The binder covered a mixed surface of strands and helices on a polymerase nucleotidyl transferase domain-containing protein from Flavobacterium, where exposed hydrophobic side chains lay among charged ones. The binder was a nanobody, numbered here sequentially along its chain. All structures and effects on binding came from computational prediction, and none was measured in a laboratory.

Target sequence: MEVNIINEIKTIAERYCDHSFFVFGSYITNGKTYGDIDILIIYKTIDHIEQIRRDFQKINSYEIFHLMFLSYEEEEEIKFIKKVEAVDISGNWQL

Starting nanobody: EVQLVESGGGVVQPGGSLRLSCVASRILFDRSLMAWYRQTPGNQRDWLATISKEDKTSYADSVKGRFTVSRDNAKNTVYLQMNSLRPEDTALYYCRDYNRLYWGQGTLVTVSS

The predicted pose of the binder on its target:
Amino acid sequence: MEVNIINEIKTIAERYCDHSFFVFGSYITNGKTYGDIDILIIYKTIDHIEQIRRDFQKINSYEIFHLMFLSYEEEEEIKFIKKVEAVDISGNWQL
Amino acid sequence: EVQLVESGGGVVQPGGSLRLSCVASRILFDRSLMAWYRQTPGNQRDWLATISKEDKTSYADSVKGRFTVSRDNAKNTVYLQMNSLRPEDTALYYCRDYNRLYWGQGTLVTVSS
Repeated sequence: MEVNIINEIKTIAERYCDHSFFVFGSYITNGKTYGDIDILIIYKTIDHIEQIRRDFQKINSYEIFHLMFLSYEEEEEIKFIKKVEAVDISGNWQL
Repeated sequence: EVQLVESGGGVVQPGGSLRLSCVASRILFDRSLMAWYRQTPGNQRDWLATISKEDKTSYADSVKGRFTVSRDNAKNTVYLQMNSLRPEDTALYYCRDYNRLYWGQGTLVTVSS
């Protein structure tokens, strides 16, 4: 697992303490990047979504990030974290 | 920009069926979690169903067993098959893309005699 990529994602997550950041998909199952890195963001307010996109675009890596956004209410209803066994990178999740 | 277009709404009697379609334009649809919501006047949108890029589905309790979500990645289309329709299913139905957080304009379903 690329330590620099995980640290870059954690650095972004620290800017949004009310939001939770997870990794899921092939990045988790294969232990290394074999395509897009799937990131799930549980957001509190929609106002930060575009800034989060810009922050990921600034990561100087040719990795492709596929961002997926759920509100807390949507995650409670859908339970996507459990379905895909997403890994909490931010440490902010309390469900 | 992703554009989402719902269609297939209409007027149907209780117990009837409808199939809704949602076509996504200008984005690779098969990489997104897609959902159906509905909204009645004066209320927030209610989640109904999701379908993942791996065709895994989830449903709200109010529609489980009556509604089926599916997708056709070649057509960038998500479907909602609605059976055993009831008057309380009368609503504006929306699809949603969780990558770009877009809503369509909605398609109206009216269930009445």

At the start, the nanobody's CDR3 lay against the target strand carrying Leu67 and Phe69. Its CDR1 reached target Asp36, His66, Met68 and Phe80, while CDR2 and the framework met Asp38 and the helical stretch from Glu74 to Lys83. Every mutation below was made in the nanobody.

In the first round, Ser58 to Ala with Tyr98 to Asn probably impaired binding, according to the prediction. Ser58 in CDR2 had rested against target Lys83. Tyr98 in CDR3 had paired its backbone with target Phe69 and packed against Leu70 and Ile78. The variant could not be placed with confidence. Losing the aromatic ring was a plausible cause, but the two mutations could not be separated.

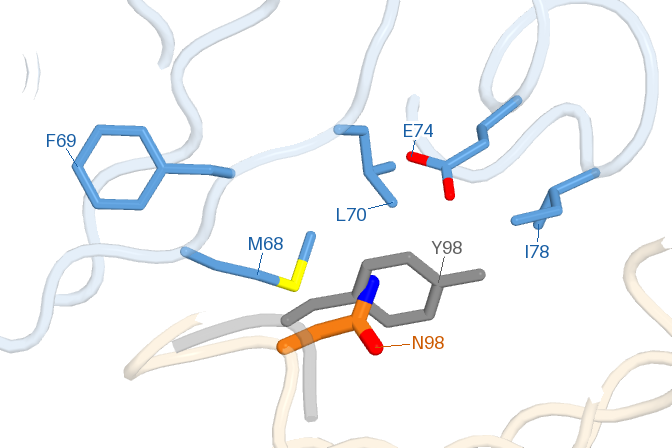
Tyr98 to Asn near target Phe69, Leu70 and Ile78, with the old side chain gray, the new one orange and target residues blue. These views use one predicted model apiece and draw its polar contacts as dashes; only those that persist from model to model count as bonds in the text.

Introducing Leu33 to Lys into CDR1 lowered the predicted affinity. The leucine had sat against target Met68 and Phe80, and the lysine variant found no reliable pose. That hydrophobic pair presumably offered nothing to compensate a partly buried charge.

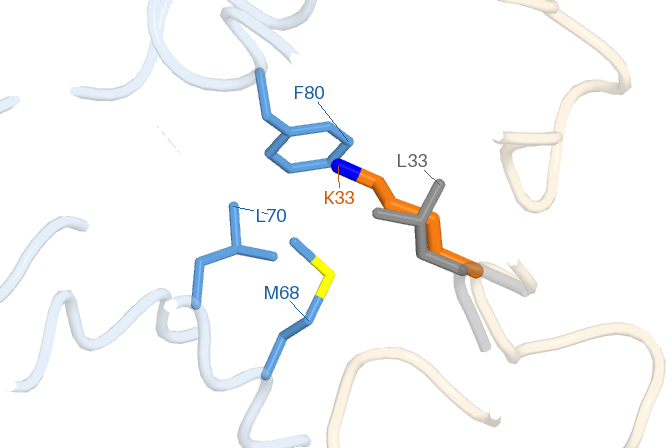
Leu33 to Lys, laid onto the earlier pose, beside target Met68, Leu70 and Phe80.

The binder with Lys56 to Leu was predicted to outbind the starting design and became the current lead. This CDR2 lysine had made no lasting contact, whereas leucine packed against target Lys83. The mutation probably helped by removing a positive charge near that lysine and offering a nonpolar partner for its hydrocarbon stem.

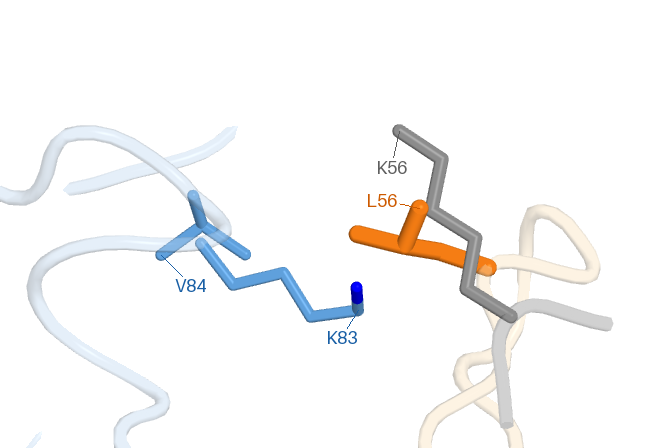
Lys56 to Leu beside target Lys83 and Val84.

Ser58 to Tyr probably made no difference to modelled binding and was not kept. Serine had only grazed target Lys83, while tyrosine packed against Phe80, Lys83 and Val84. Other contacts shifted: nanobody Trp47 gained a backbone hydrogen bond to target Glu77, but nanobody Asp46 came close to that same acid, and Thr50 and Leu56 lost their packing on target Ile78 and Lys83. Gains and losses apparently cancelled.

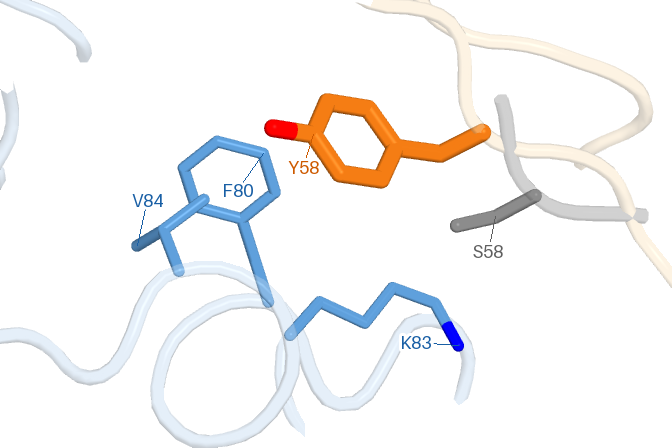
Ser58 to Tyr beside target Phe80, Lys83 and Val84.

Introducing Ser32 to Thr into CDR1 kept the computed affinity about level, and the lead stood. Neither residue held a steady contact with the target, so the extra methyl group seemed to have little to act on.

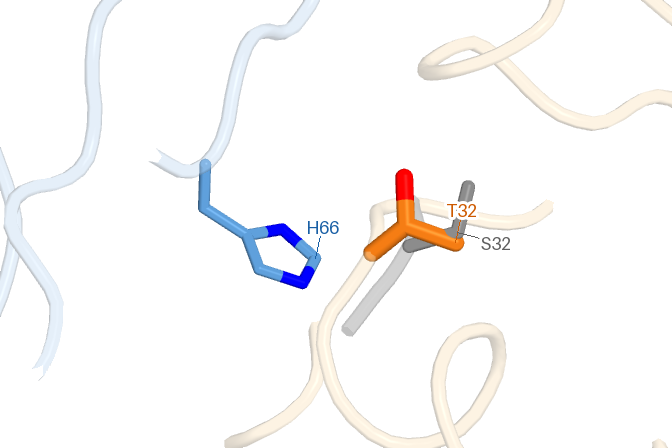
Ser32 to Thr near target His66.

The binder with Thr57 to Asn and Arg100 to Trp matched the current lead in the prediction, and neither mutation was adopted. In CDR2, the backbone hydrogen bond from position 57 to target Lys83 faded to a glancing contact. In CDR3, tryptophan packed against target Arg53, where arginine had put like charges together. Nanobody Arg31 and Asn99 also gained contacts with target Asp36 and His66, respectively. Relief of the repulsion may have offset the lost bond.

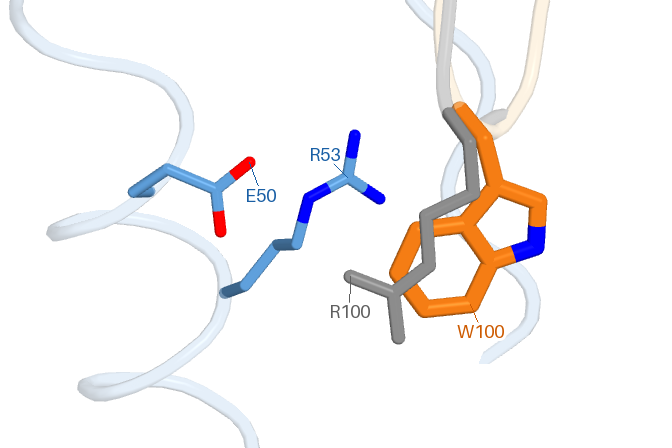
Arg100 to Trp near target Glu50 and Arg53.

Arg100 to Glu probably improved binding as modelled, and it joined Leu56 in the current lead. The repulsive pairing with target Arg53 became a salt bridge. Reversing the charge likely paid twice, by removing an unfavorable interaction and adding a favorable one.

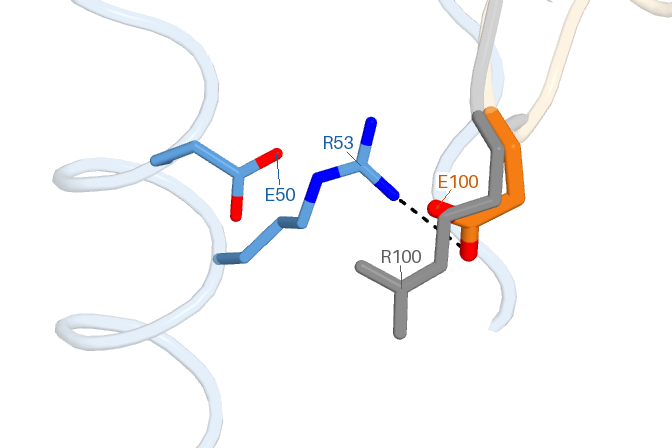
Arg100 to Glu near target Glu50 and Arg53.

Introducing Leu33 to Gln sharply lowered the predicted affinity. Leucine's packing against target Met68 and Phe80 gave way to an uncertain pose. Because glutamine is neutral, charge alone was unlikely to explain the earlier lysine result; the patch seemed to disfavor polar groups more generally.

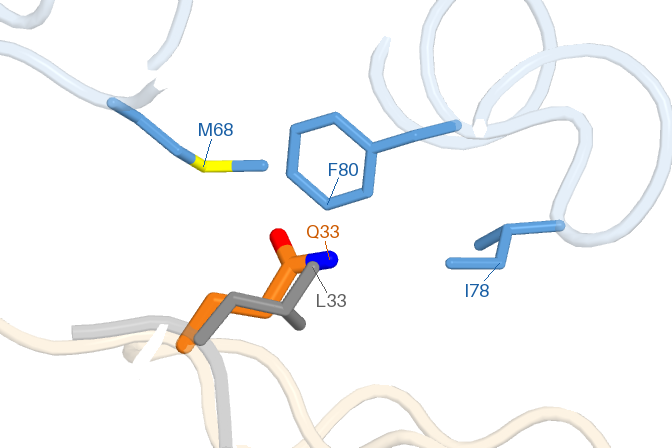
Leu33 to Gln, laid onto the earlier pose, beside target Met68, Ile78 and Phe80.

The binder with Leu101 to Gly was predicted to underperform the current lead by a wide margin. This CDR3 leucine had nestled against target Ile46, Ile49 and Phe69, and no dependable complex emerged without it. Glycine would have left that hydrophobic cluster uncovered and may also have loosened the loop.

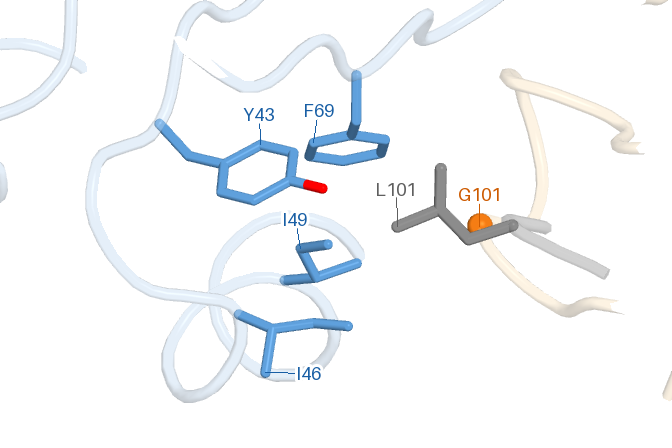
Leu101 to Gly beside target Tyr43, Ile46, Ile49 and Phe69.

Lys53 to Arg in CDR2 probably left computed binding unchanged and was not carried forward. The lysine had no steady contact in the current lead, while arginine formed a salt bridge with target Asp38. Lysine had made the same bridge in the starting design, so either base could reach the acid, and the pairing seemed to be worth little.

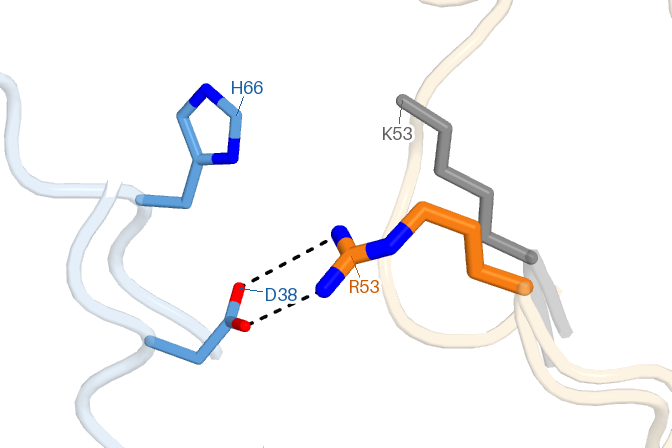
Nanobody Lys53 to Arg near target Asp38 and His66.

Introducing Leu33 to Ser together with Tyr98 to Val greatly reduced the predicted affinity. The original residues had covered target Met68, Phe80, Leu70 and Ile78 between them, and Tyr98 had bonded to the Phe69 backbone. The variant had no trustworthy pose. Both replacements were smaller and probably left hydrophobic surface bare, though their shares of the loss were unknown.

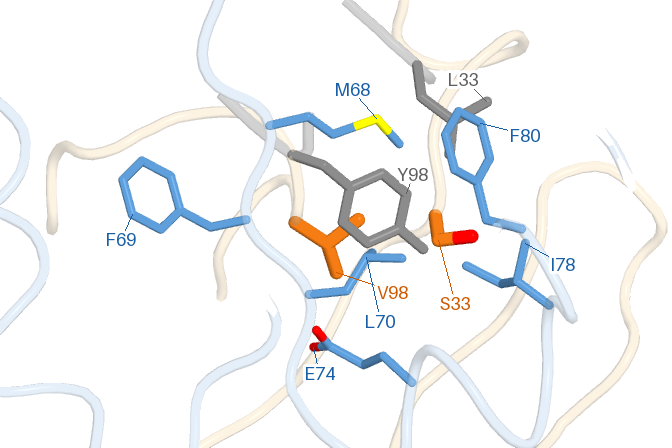
Tyr98 to Val and Leu33 to Ser near target Met68, Phe69, Leu70, Ile78 and Phe80.

The binder with Leu56 to Thr underperformed the current lead in the prediction. Leucine had by then only brushed target Val84, and threonine only brushed Lys83, while nanobody Ser58 gained a hydrogen bond to Lys83. These contacts did not explain the decline, although it fitted a preference for a larger nonpolar side chain at position 56.

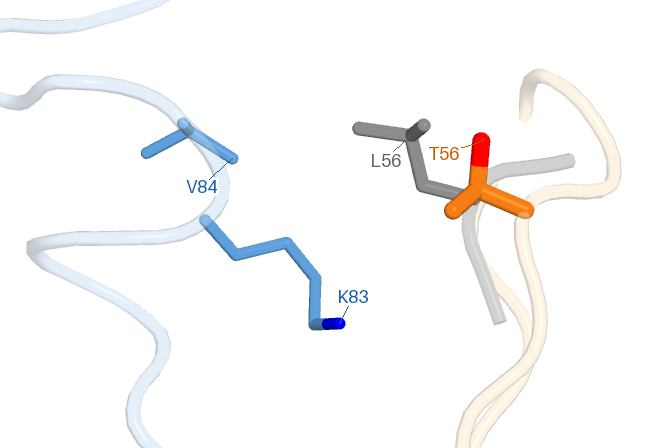
Leu56 to Thr beside target Lys83 and Val84.

Ser58 to Gly with Asn99 to Met probably improved modelled binding, and both entered the current lead. Position 58 went from light contact with target Ile78 and Lys83 to light contact with Lys83 alone. In CDR3, methionine kept the backbone hydrogen bond to target Arg53 but gave up asparagine's bond to the Leu67 backbone. The contacts did not account for the gain, and neither mutation was tested alone.

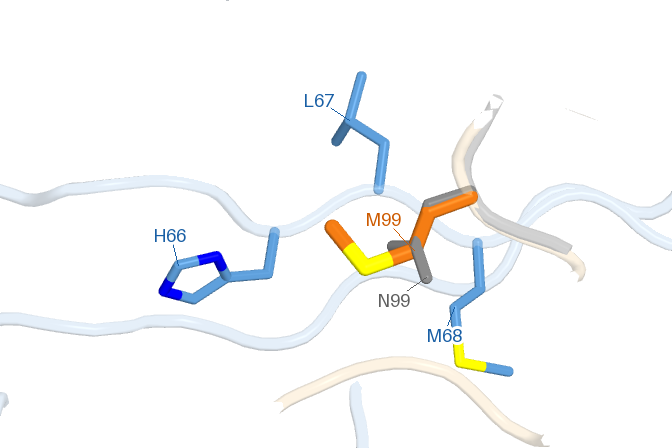
Asn99 to Met beside target His66, Leu67 and Met68.

Introducing Met99 to Pro caused a steep fall in predicted affinity. Methionine's backbone had bonded to target Arg53, and the proline variant could not be positioned reliably. Proline restricts the backbone and lacks an amide hydrogen, so it may have distorted the loop right beside Tyr98's pairing with the target strand.

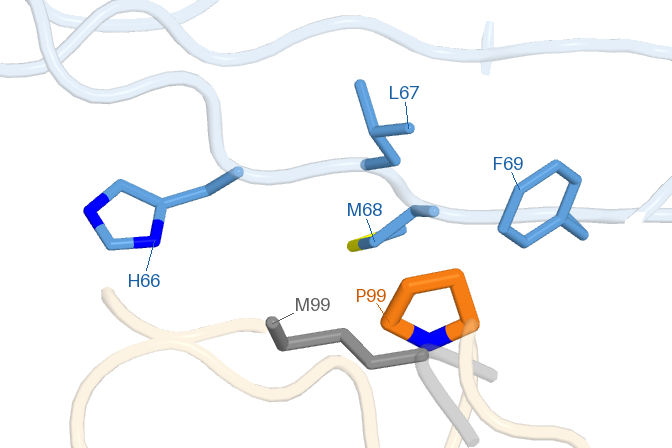
Met99 to Pro, laid onto the earlier pose, beside target His66, Leu67, Met68 and Phe69.

The binder with Ser52 to Met and Tyr98 to Ser was predicted to underperform the current lead. Methionine in CDR2 packed against target Phe80, which serine had scarcely reached. Ser98 kept the backbone pairing with target Phe69 but lost the packing on Leu70, which nanobody Leu33 picked up. Trp47 shifted from target Ile78 to Glu73 and Glu74, and the salt bridges from nanobody Lys53 to Asp38 and Arg96 to Glu74 disappeared. The ring may have helped hold the interface in register, but either mutation could have caused the shift.

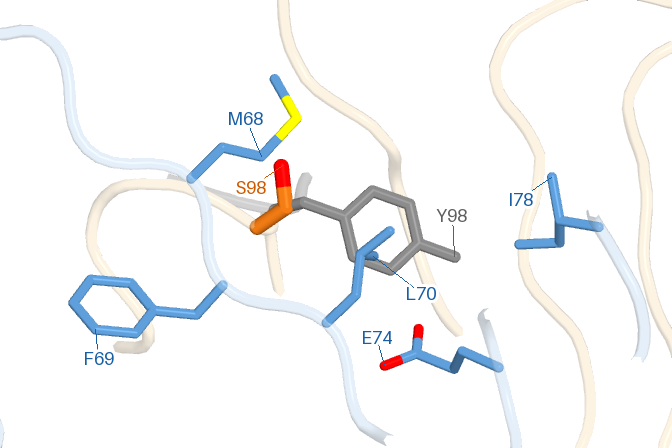
Tyr98 to Ser near target Phe69, Leu70, Glu74 and Ile78.

Thr57 to Asn, this time alone, probably impaired binding severely, judging by the prediction. The backbone hydrogen bond to target Lys83 again dwindled to a slight touch, although nanobody Tyr98 gained packing on target Ile78. Threonine's branched side chain may have held the backbone in place for that bond. The earlier neutral result could have reflected compensation by Trp100, though the lead had changed since.

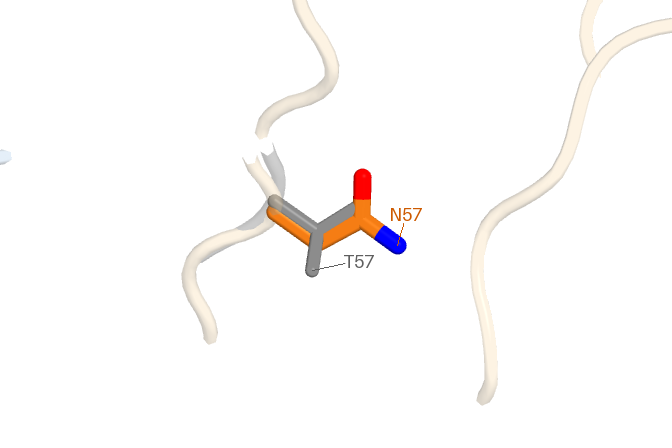
Thr57 to Asn, with no target residue close enough to be drawn.

Introducing Ser32 to Arg and Glu100 to Asp lowered the computed affinity. Position 32 lost its faint contact with target Met68, and the salt bridge from position 100 to target Arg53 shrank to a marginal contact. Nanobody Leu33 also came off Met68, while Leu28, Ser52 and Tyr98 gained packing on target His66, Phe80 and Glu74, respectively. Aspartate, one carbon shorter than glutamate, may have lacked the reach, but its effect was not isolated.

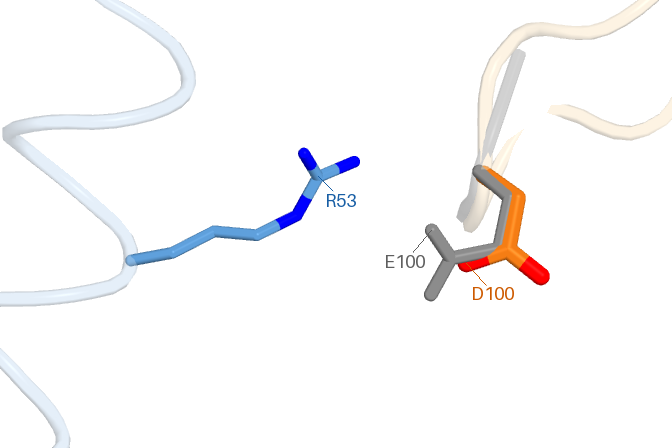
Glu100 to Asp beside target Arg53.

The best design carried Lys56 to Leu, Ser58 to Gly, Asn99 to Met and Arg100 to Glu. It was predicted to bind far better than the starting nanobody, with a confidently modelled interface.

Final nanobody: EVQLVESGGGVVQPGGSLRLSCVASRILFDRSLMAWYRQTPGNQRDWLATISKEDLTGYADSVKGRFTVSRDNAKNTVYLQMNSLRPEDTALYYCRDYMELYWGQGTLVTVSS

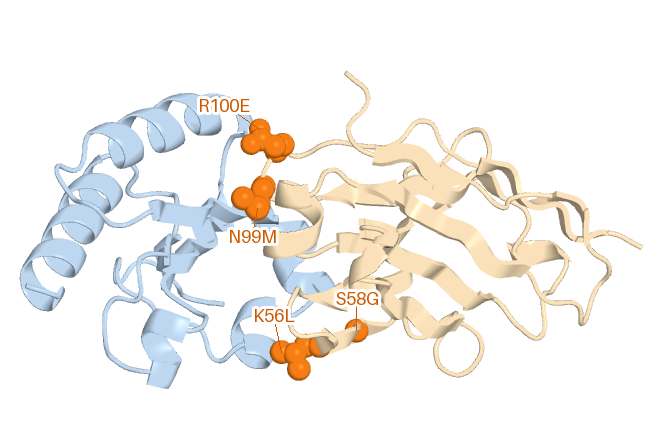
The whole final complex, with the target pale blue, the binder pale orange and side chains that differ from the start as orange spheres.

Overall, the predictions favored hydrophobic cover for the center of this site: leucine at nanobody position 33 against target Met68 and Phe80, and leucine at 101 against Phe69. Tyrosine at 98 appeared to suit Leu70, though it was never changed alone. Trp47 and Thr50, both untested, covered target Ile78. Backbone hydrogen bonds from nanobody positions 57, 98 and 99 to target Lys83, Phe69 and Arg53 framed this core, with threonine preferred at 57.

Around the edge, the predictions favored glutamate at nanobody position 100 opposite target Arg53, leucine at 56 beside Lys83, and Gly58 with Met99 as a pair. Nanobody Arg31, Lys53 and Arg96 met target Asp36, Asp38 and Glu74, and arginine served equally well at 53. The choices to avoid were polar residues at 33, glycine at 101, proline at 99, asparagine at 57, and positive charges facing target Arg53 or Lys83.